# A minibinder against prefoldin subunit 6

The target is subunit 6 of prefoldin, a molecular chaperone, from fungi of the Dikarya. Its site comprises one face of a helix, a short loop and the β-strands that follow. The binder has 91 residues.

Target sequence: MTALQAKLQAASSEYSKLQLEMSTIVEARQRLDAQHSENELVNAEFTKLTSENTVYKQIGPVLVKQEQDDAKKDVKSRLEFIASEIKRVEAQLQDVQARSDKKKQEVRRVLPVP

Starting binder: SDDDDDDEIIEFEITVGGKTYTITATITELDDLDPDLNKRFILTFRIDSSPDEKEEVLEKVIKKLQEIFGEDLQIRLLYAKGNKIKVIVSR

Predicted complex (target, then binder):
Amino acid sequence: MTALQAKLQAASSEYSKLQLEMSTIVEARQRLDAQHSENELVNAEFTKLTSENTVYKQIGPVLVKQEQDDAKKDVKSRLEFIASEIKRVEAQLQDVQARSDKKKQEVRRVLPVP
Amino acid sequence: SDDDDDDEIIEFEITVGGKTYTITATITELDDLDPDLNKRFILTFRIDSSPDEKEEVLEKVIKKLQEIFGEDLQIRLLYAKGNKIKVIVSR
């Protein structure tokens, strides 16, 4: 195996690994988006509530009344947590994209130009 | 106009304390960011039960919904305004 062939194999392998990592991060981002959307829907419904409304929480097979202020607080806390997780995952995605672009450029430098 | 042609309607019965409730629920599907993710929808219906029986009636409605839509159905939100019930679910 020539030195050039070894460098190409190493760069291609690393690029493939980065593509797999990126796919995993994209999937995580999609799951967080779905969770955020669902909790935003719940939060929007809570803005419509009056003192005449009763909110329920499911505990196993049983429904228990939940105080509206506690329910609203829980949804807002969950939204804040999901938003922070989205920011973290976006940073991971940008980092992997940058590393992938750099590795792609390394492969171009190694390949012969026809 | 106030037209709900796109919404589906289901009917089913539940029994609590020897009393039969006919539930007519309007189903509104929700948009998803990714079509490969769980389906989400809203069910809206009315229950004319005593306050003392409402929790048991709702628990049986949820059980019935799981029979209809699958046992993997998850209740994301359930709330009531008087006799009007709204349930947000996903599976």
């Amino acid at each position: 195996m020539t030195a050039l062939q070894a460098k190409l194999q190493a760069a291609s392998s690393e690029y493939s690994k980065l593509q797999l990592e990126m796919s995993t991060i994209v999937e995580a981002r999609q799951r967080l988006d779905a969770q955020h959307s669902e909790n935003e829907l719940v939060n929007a419904e809570f803005t419509k509530l009056t003192s005449e409304n009763t909110v329920y929480k499911q505990i196993g097979p049983v429904l228990v009344k939940q105080e509206q202020d506690d329910a609203k607080k829980d949804v807002k806390s969950r939204l804040e947590f999901i938003a922070s997780e989205i920011k973290r995952v976006e940073a991971q995605l940008q980092d992997v994209q940058a590393r992938s672009d750099k590795k792609k450029q390394e492969v171009r430098r190694v390949l012969p130009v026809p | 106009s106030d037209d709900d042609d796109d919404d589906e309607i289901i009917e089913f019965e539940i029994t609590v304390g020897g009393k039969t409730y006919t539930i007519t629920a309007t189903i509104t599907e929700l948009d998803d960011l990714d079509p490969d993710l769980n389906k989400r929808f809203i069910l809206t219906f009315r229950i004319d039960s005593s306050p003392d029986e409402k929790e048991e009636v709702l628990e049986k409605v949820i059980k019935k919904l799981q029979e209809i839509f699958g046992e993997d159905l998850q209740i994301r939100l359930l709330y009531a305004k008087g006799n009007k019930i709204k349930v947000i679910v996903s599976r």

All structures and binding effects here are model predictions, and experiments could show something different.

At the start, the binder's fourth strand pairs with the target's backbone at Thr54 and Tyr56, while its first helix lies against target Tyr56, Val62 and Leu63. Each design is made from, and compared with, the best design so far.

## The paired strand and its surroundings

The first design changes both leucine 37 and tyrosine 79 to glutamate. Binder Leu37, in a loop, grazes target Gln30 and Ala34, while Tyr79, on the fourth strand, hydrogen-bonds to target Glu45 and rests against Leu49 and Val55. The predicted effect is negative, and no reliable pose emerges. An acid may be unwelcome beside Glu45 and two nonpolar residues, though either replacement could be responsible.

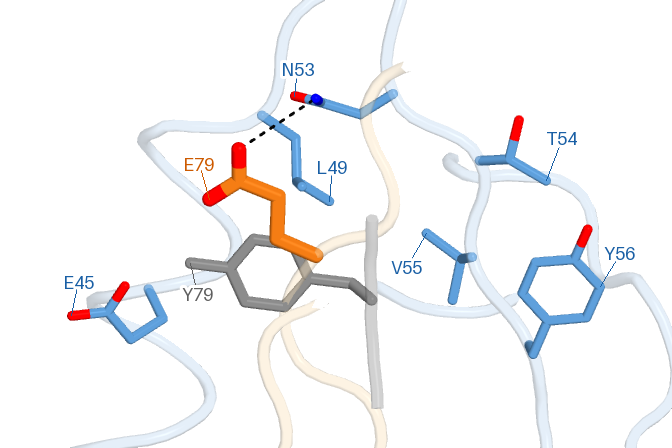
Tyrosine 79 to glutamate near target Glu45, Leu49 and Val55, with the old side chain gray, the new one orange and target residues blue. These views use one predicted model apiece and draw its polar contacts as dashes; the text counts only contacts that most of the models share.

Next comes leucine 78 to isoleucine. Binder Leu78 pairs through its backbone with target Tyr56, and its side chain meets Tyr56 and Leu63. This design outperforms the start in silico and is carried forward. Ile78 keeps the same partners, and a few contacts elsewhere disappear, so the contacts do not explain the gain. Isoleucine's β-branched side chain favors strands and may steady the pairing.

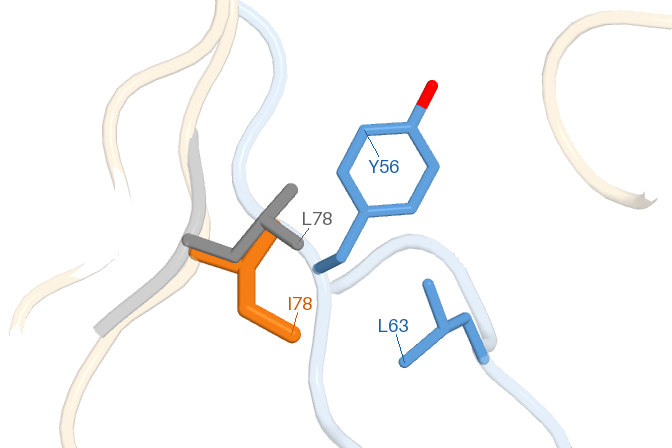
Leucine 78 to isoleucine, with target Tyr56 and Leu63.

The same position then goes from isoleucine 78 to tyrosine, replacing the side chain that lies against target Tyr56 and Leu63. The result scores far below the best design so far and cannot be placed with confidence. The large ring probably does not fit where the two backbones must meet.

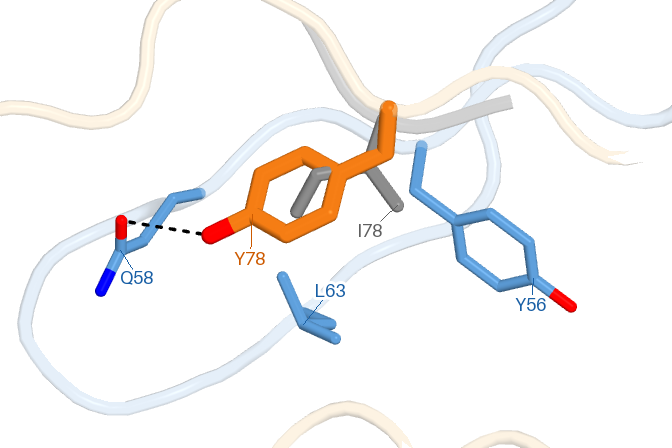
Isoleucine 78 to tyrosine, with target Tyr56, Gln58 and Leu63.

Another design combines aspartate 32 to glutamate with isoleucine 62 to glutamate. The binder's loop residue Asp32 has no stable target contact, and Ile62, in the first helix, only brushes target Gln58 and Leu63. The pair is predicted to be deleterious, leaving the pose uncertain. Charge at a nonpolar helix position seems the likelier cause, but neither replacement is tested alone.

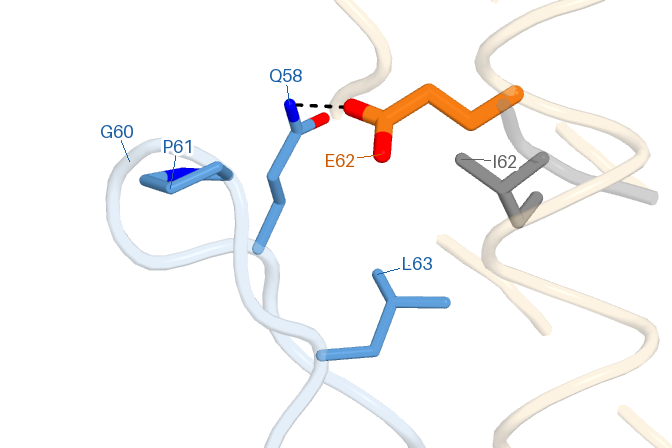
Isoleucine 62 to glutamate, with target Gln58, Pro61 and Leu63.

Leucine 30 to valine is paired with alanine 80 to threonine. Binder Leu30 reaches from a loop to target Leu41, and Ala80 makes backbone hydrogen bonds to target Asn53 and Thr54. The predicted effect is neutral, and the pair is not kept. All these contacts survive, and Thr80 also touches target Tyr56. Backbone bonds can plausibly accommodate either small side chain.

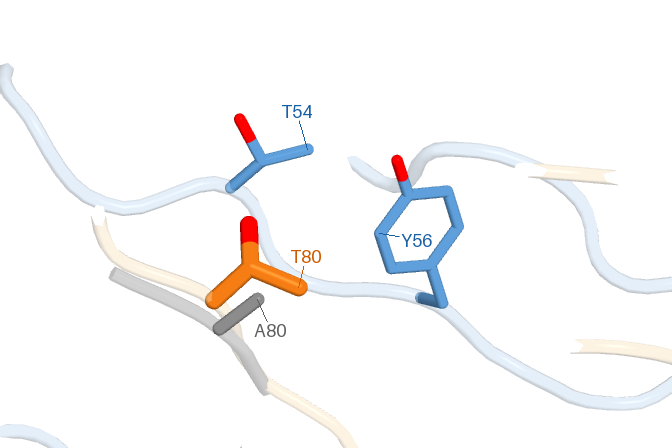
Alanine 80 to threonine, with target Thr54 and Tyr56.

The following design changes leucine 77 to glycine and tyrosine 79 to arginine. On the binder's strand, Leu77 meets target Val42 and Phe46, and Tyr79 meets Glu45, Leu49 and Val55. It underperforms in silico, with no dependable pose. Glycine may loosen the strand, and arginine may suit the nonpolar patch poorly despite the nearby acid; their effects cannot be separated.

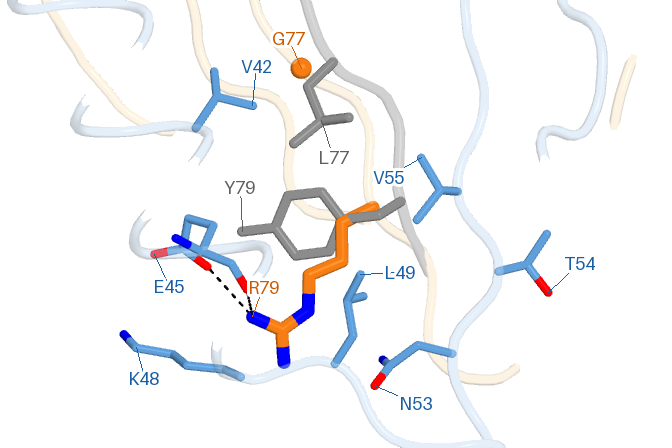
Tyrosine 79 to arginine and leucine 77 to glycine, with target Val42, Glu45, Leu49 and Val55.

Tyrosine 79 to isoleucine, made alone, replaces the binder ring that hydrogen-bonds to target Glu45 and covers Leu49 and Val55. It is predicted to be beneficial and joins Ile78 in the best design so far. Ile79 retains the two nonpolar contacts, while target Glu45 now touches binder Leu77 and regains a salt bridge with binder Lys86. A compact, strand-favoring hydrophobe apparently matters more here than the hydrogen bond.

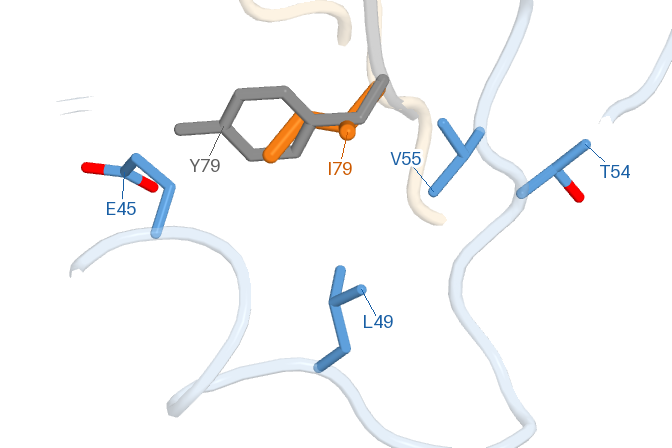
Tyrosine 79 to isoleucine, with target Glu45, Leu49 and Val55.

## The flanking loop and helix

Leucine 37 to threonine alters a binder loop residue that now only skims target Arg31. It scores level with the best design so far and is set aside. Thr37 has no lasting target contact, which suggests that the leucine contributes little.

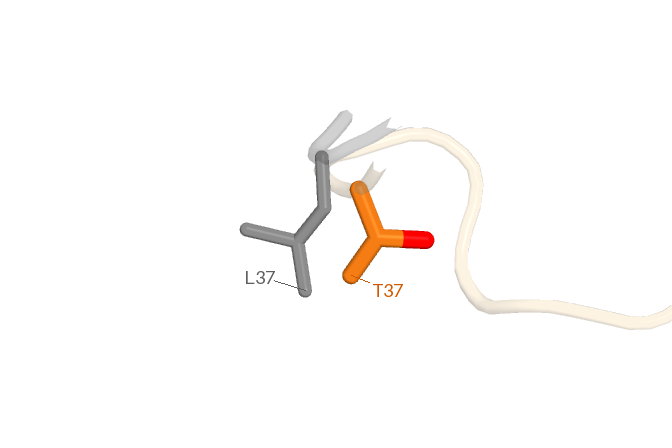
Leucine 37 to threonine, with the old binder laid onto the new pose and no target residue near enough to draw.

In the binder's first helix, glutamate 59 goes to phenylalanine. Glu59 lies against target Val62 and Leu63 and hydrogen-bonds to the Leu63 backbone. The predicted effect is negative. Phe59 touches both residues and adds target Pro61, but its ring cannot make the hydrogen bond. That polar anchor seems to be worth more than extra nonpolar surface.

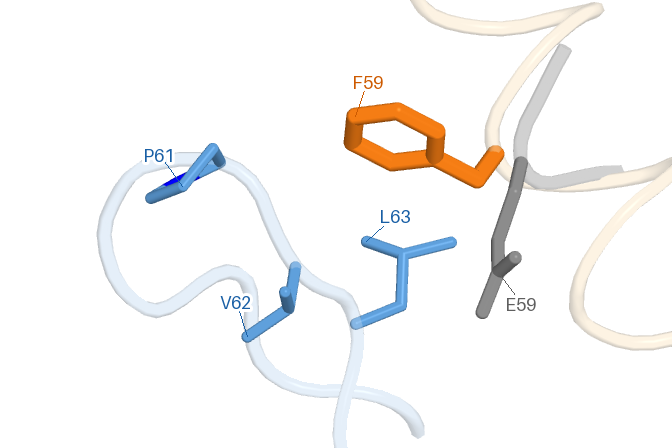
Glutamate 59 to phenylalanine, with target Pro61, Val62 and Leu63.

Leucine 37 to tyrosine comes with lysine 81 to tryptophan. Binder Leu37 has only its glancing contact with target Arg31, while Lys81, on the fourth strand, forms a salt bridge with target Glu52. This design underperforms by a wide margin in silico. Tyr37 settles against target Arg31 and Ala34, Trp81 trades the salt bridge for contact with Asn53, and binder Lys86 ends up near target Lys48. Bulk at these polar margins and the repulsion between lysines may both contribute.

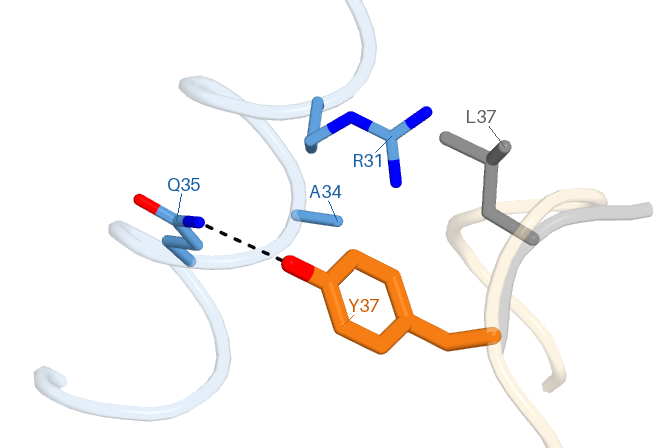
Leucine 37 to tyrosine, with target Arg31, Ala34 and Gln35.

Leucine 37 to aspartate is then combined with isoleucine 78 to leucine. Binder Leu37 lightly touches target Arg31, and Ile78 sits against target Tyr56 and Leu63. The combination scores below the best design so far. Asp37 finds no steady partner and Leu78 keeps the strand contacts. Some nonpolar contacts appear elsewhere, but binder Arg40 loses its hydrogen bond to target Ser37 and binder Lys81 its salt bridge. The result fits the earlier preference for Ile78, although the aspartate may share the blame.

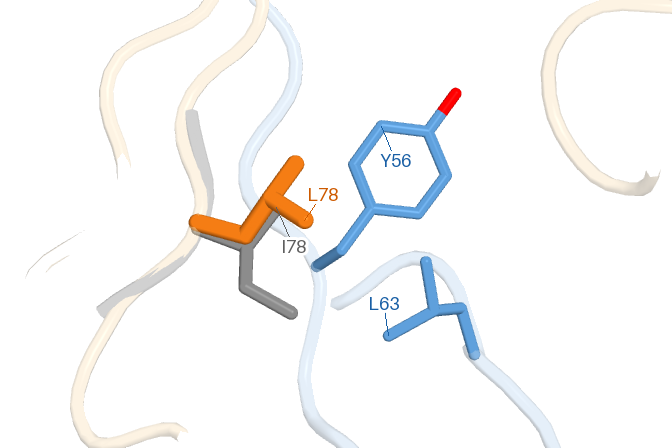
Isoleucine 78 to leucine, with target Tyr56 and Leu63.

## Facing the target helix

Isoleucine 42 to valine accompanies leucine 77 to serine. Binder Ile42, on the third strand, makes no consistent target contact, whereas Leu77 touches target Val42, Glu45 and Phe46. Together they are predicted to be neutral and are not retained. Ser77 reaches only Val42, but binder Ile79 now meets target Phe46 and binder Ile88 meets target Val42. These neighbors may compensate for the smaller side chain.

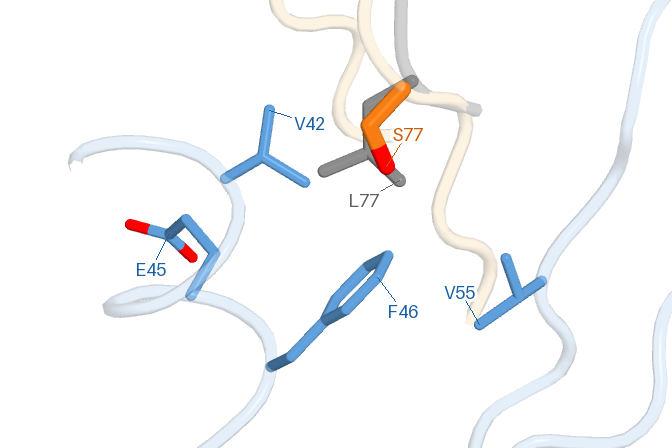
Leucine 77 to serine, with target Val42, Glu45 and Phe46.

Leucine 77 to histidine changes that same binder contact with target Val42, Glu45 and Phe46. The predicted effect is strongly negative. His77 keeps only Val42, and although new contacts form elsewhere, binder Arg40 loses its bond to target Ser37 and binder Lys81 its bridge to Glu52. Serine gives up the same direct contacts without a net penalty, so the likelier problem is a rigid polar ring shifting the interface.

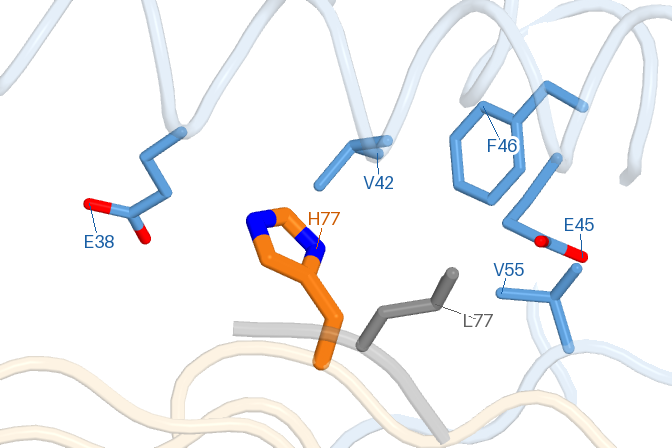
Leucine 77 to histidine, with target Val42, Glu45 and Phe46.

Proline 35 to asparagine is tried with arginine 76 to leucine. The binder's loop residue Pro35 has no regular target partner, and Arg76, on the fourth strand, forms a salt bridge with target Glu38. This design scores above the best design so far and takes its place. Asn35 stays clear of the target, and Leu76 rests against Glu38. That acid gains a salt bridge from binder Arg40 and a hydrogen bond from binder Asn38, while Arg40 also bonds to the target's Ala34 backbone. A more flexible loop, room vacated by the arginine, or both may allow this network.

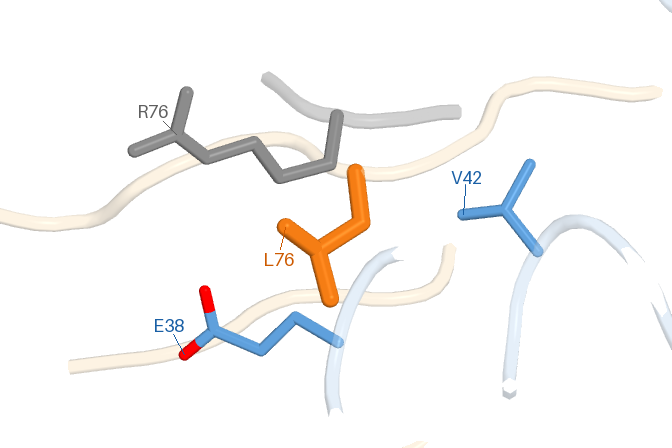
Arginine 76 to leucine, with target Glu38 and Val42.

## The polar periphery

Aspartate 7 to glutamate affects a residue near the binder's N-terminus with no persistent target contact. It is predicted to be neutral and is dropped. Glu7 makes no steady contact either and carries the same charge, which probably explains the result.

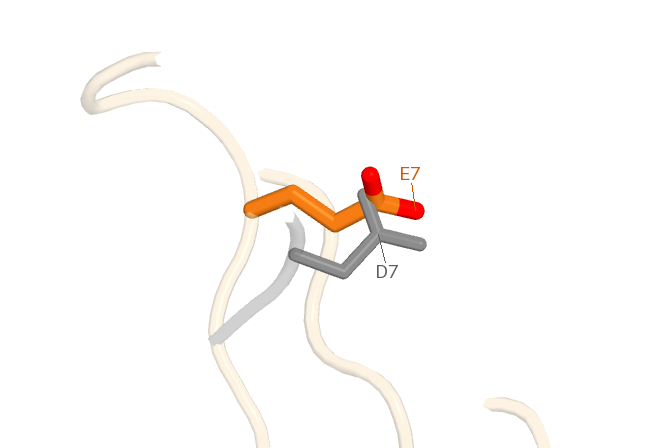
Aspartate 7 to glutamate, with no target residue close enough to be drawn.

Lysine 81 to glutamate reverses the charge of the binder residue bridging to target Glu52. The design scores about the same and is not adopted. Glu81 only grazes target Glu52 and Asn53, and binder Ile79 shifts from target Val55 to Asn53. The salt bridge appears dispensable, so its loss alone is unlikely to explain the earlier setbacks.

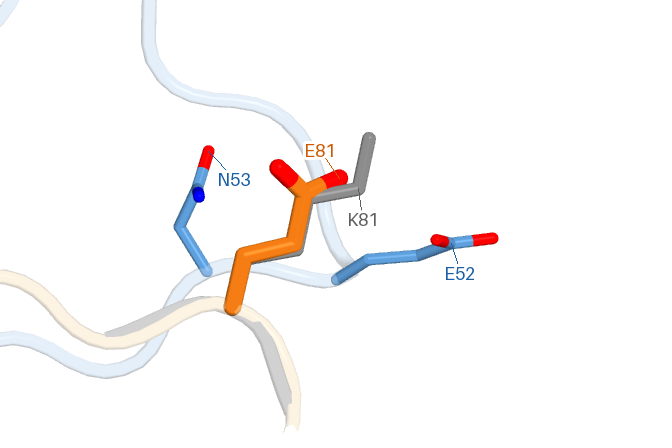
Lysine 81 to glutamate, with target Glu52 and Asn53.

Asparagine 38 to histidine is joined by isoleucine 75 to serine. Binder Asn38 hydrogen-bonds from its loop to target Glu38, and Ile75, on the fourth strand, brushes target Gln58. The pair underperforms in silico. His38 preserves the bond and Ser75 adds one to Gln58, yet binder Ile79 loses target Val55 and binder Lys81 loses Glu52. Serine may support the strand less well, but the contacts identify no clear cause.

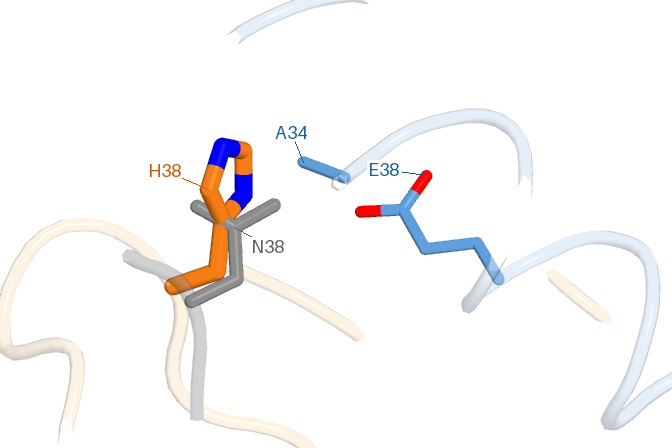
Asparagine 38 to histidine, with target Ala34 and Glu38.

Glutamine 74 to arginine is combined with alanine 80 to serine. On the binder's fourth strand, Gln74 is in faint contact with target Glu38, and Ala80 pairs with the target's Thr54 backbone. The predicted effect is neutral, so neither is kept. Ser80 maintains the pairing and adds a backbone bond to target Asn53. Arg74 bridges to Glu38, but binder Arg40 loses both Glu38 and Ala34, so one arginine seems merely to stand in for another.

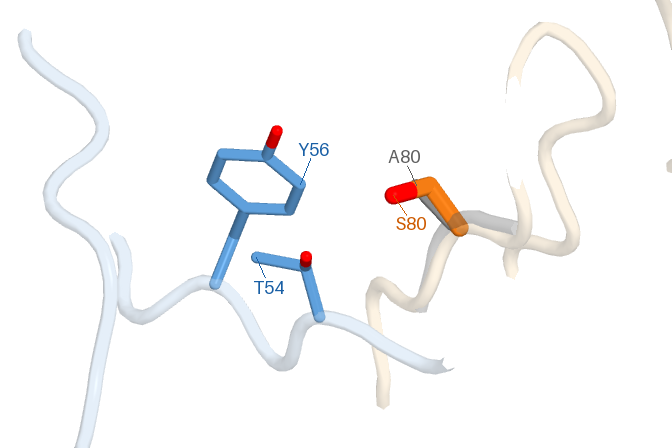
Alanine 80 to serine, with target Thr54 and Tyr56.

## What the target wants from a binder

The best design overall carries Asn35, Leu76, Ile78 and Ile79. It scores far above the start, with a confidently modelled interface.

Final binder: SDDDDDDEIIEFEITVGGKTYTITATITELDDLDNDLNKRFILTFRIDSSPDEKEEVLEKVIKKLQEIFGEDLQILLIIAKGNKIKVIVSR

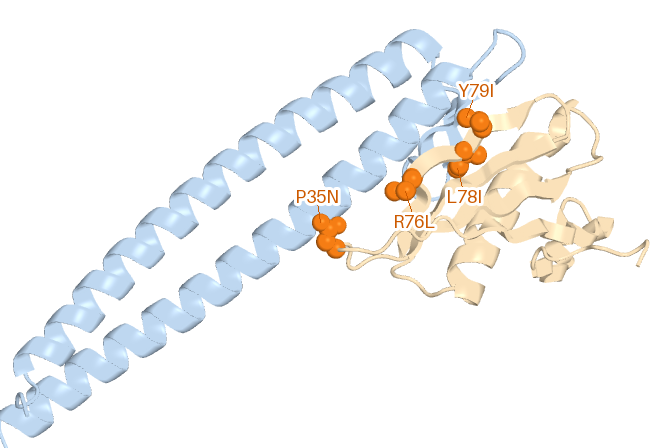
The final complex, with the target pale blue, the binder pale orange and side chains that differ from the start as orange spheres.

The predictions favor a binder strand whose positions 78 and 80 pair with the target's Tyr56 and Thr54 backbone. Compact, branched hydrophobes suit its center: Ile78 against target Tyr56 and Leu63, and Ile79 against Leu49 and Val55. Binder Leu77 covers target Val42 and Phe46, though serine is tolerated there alongside Val42 in the binder. Position 80 accepts small side chains.

Around this core, the predictions favor binder Glu59 bonding to the target's Leu63 backbone. Target Glu38 is well served by binder Arg40 and Asn38, an arrangement that appears when Asn35 and Leu76 arrive together. A second arginine nearby brings no evident gain, and the charge at binder position 81 matters little.

The clearest things to avoid in the binder are tyrosine at 78, histidine at 77 and phenylalanine at 59. Charge at 62 or 79, glycine at 77, serine at 75 and large aromatics at 37 and 81 are also suspect, though each is seen only alongside another replacement.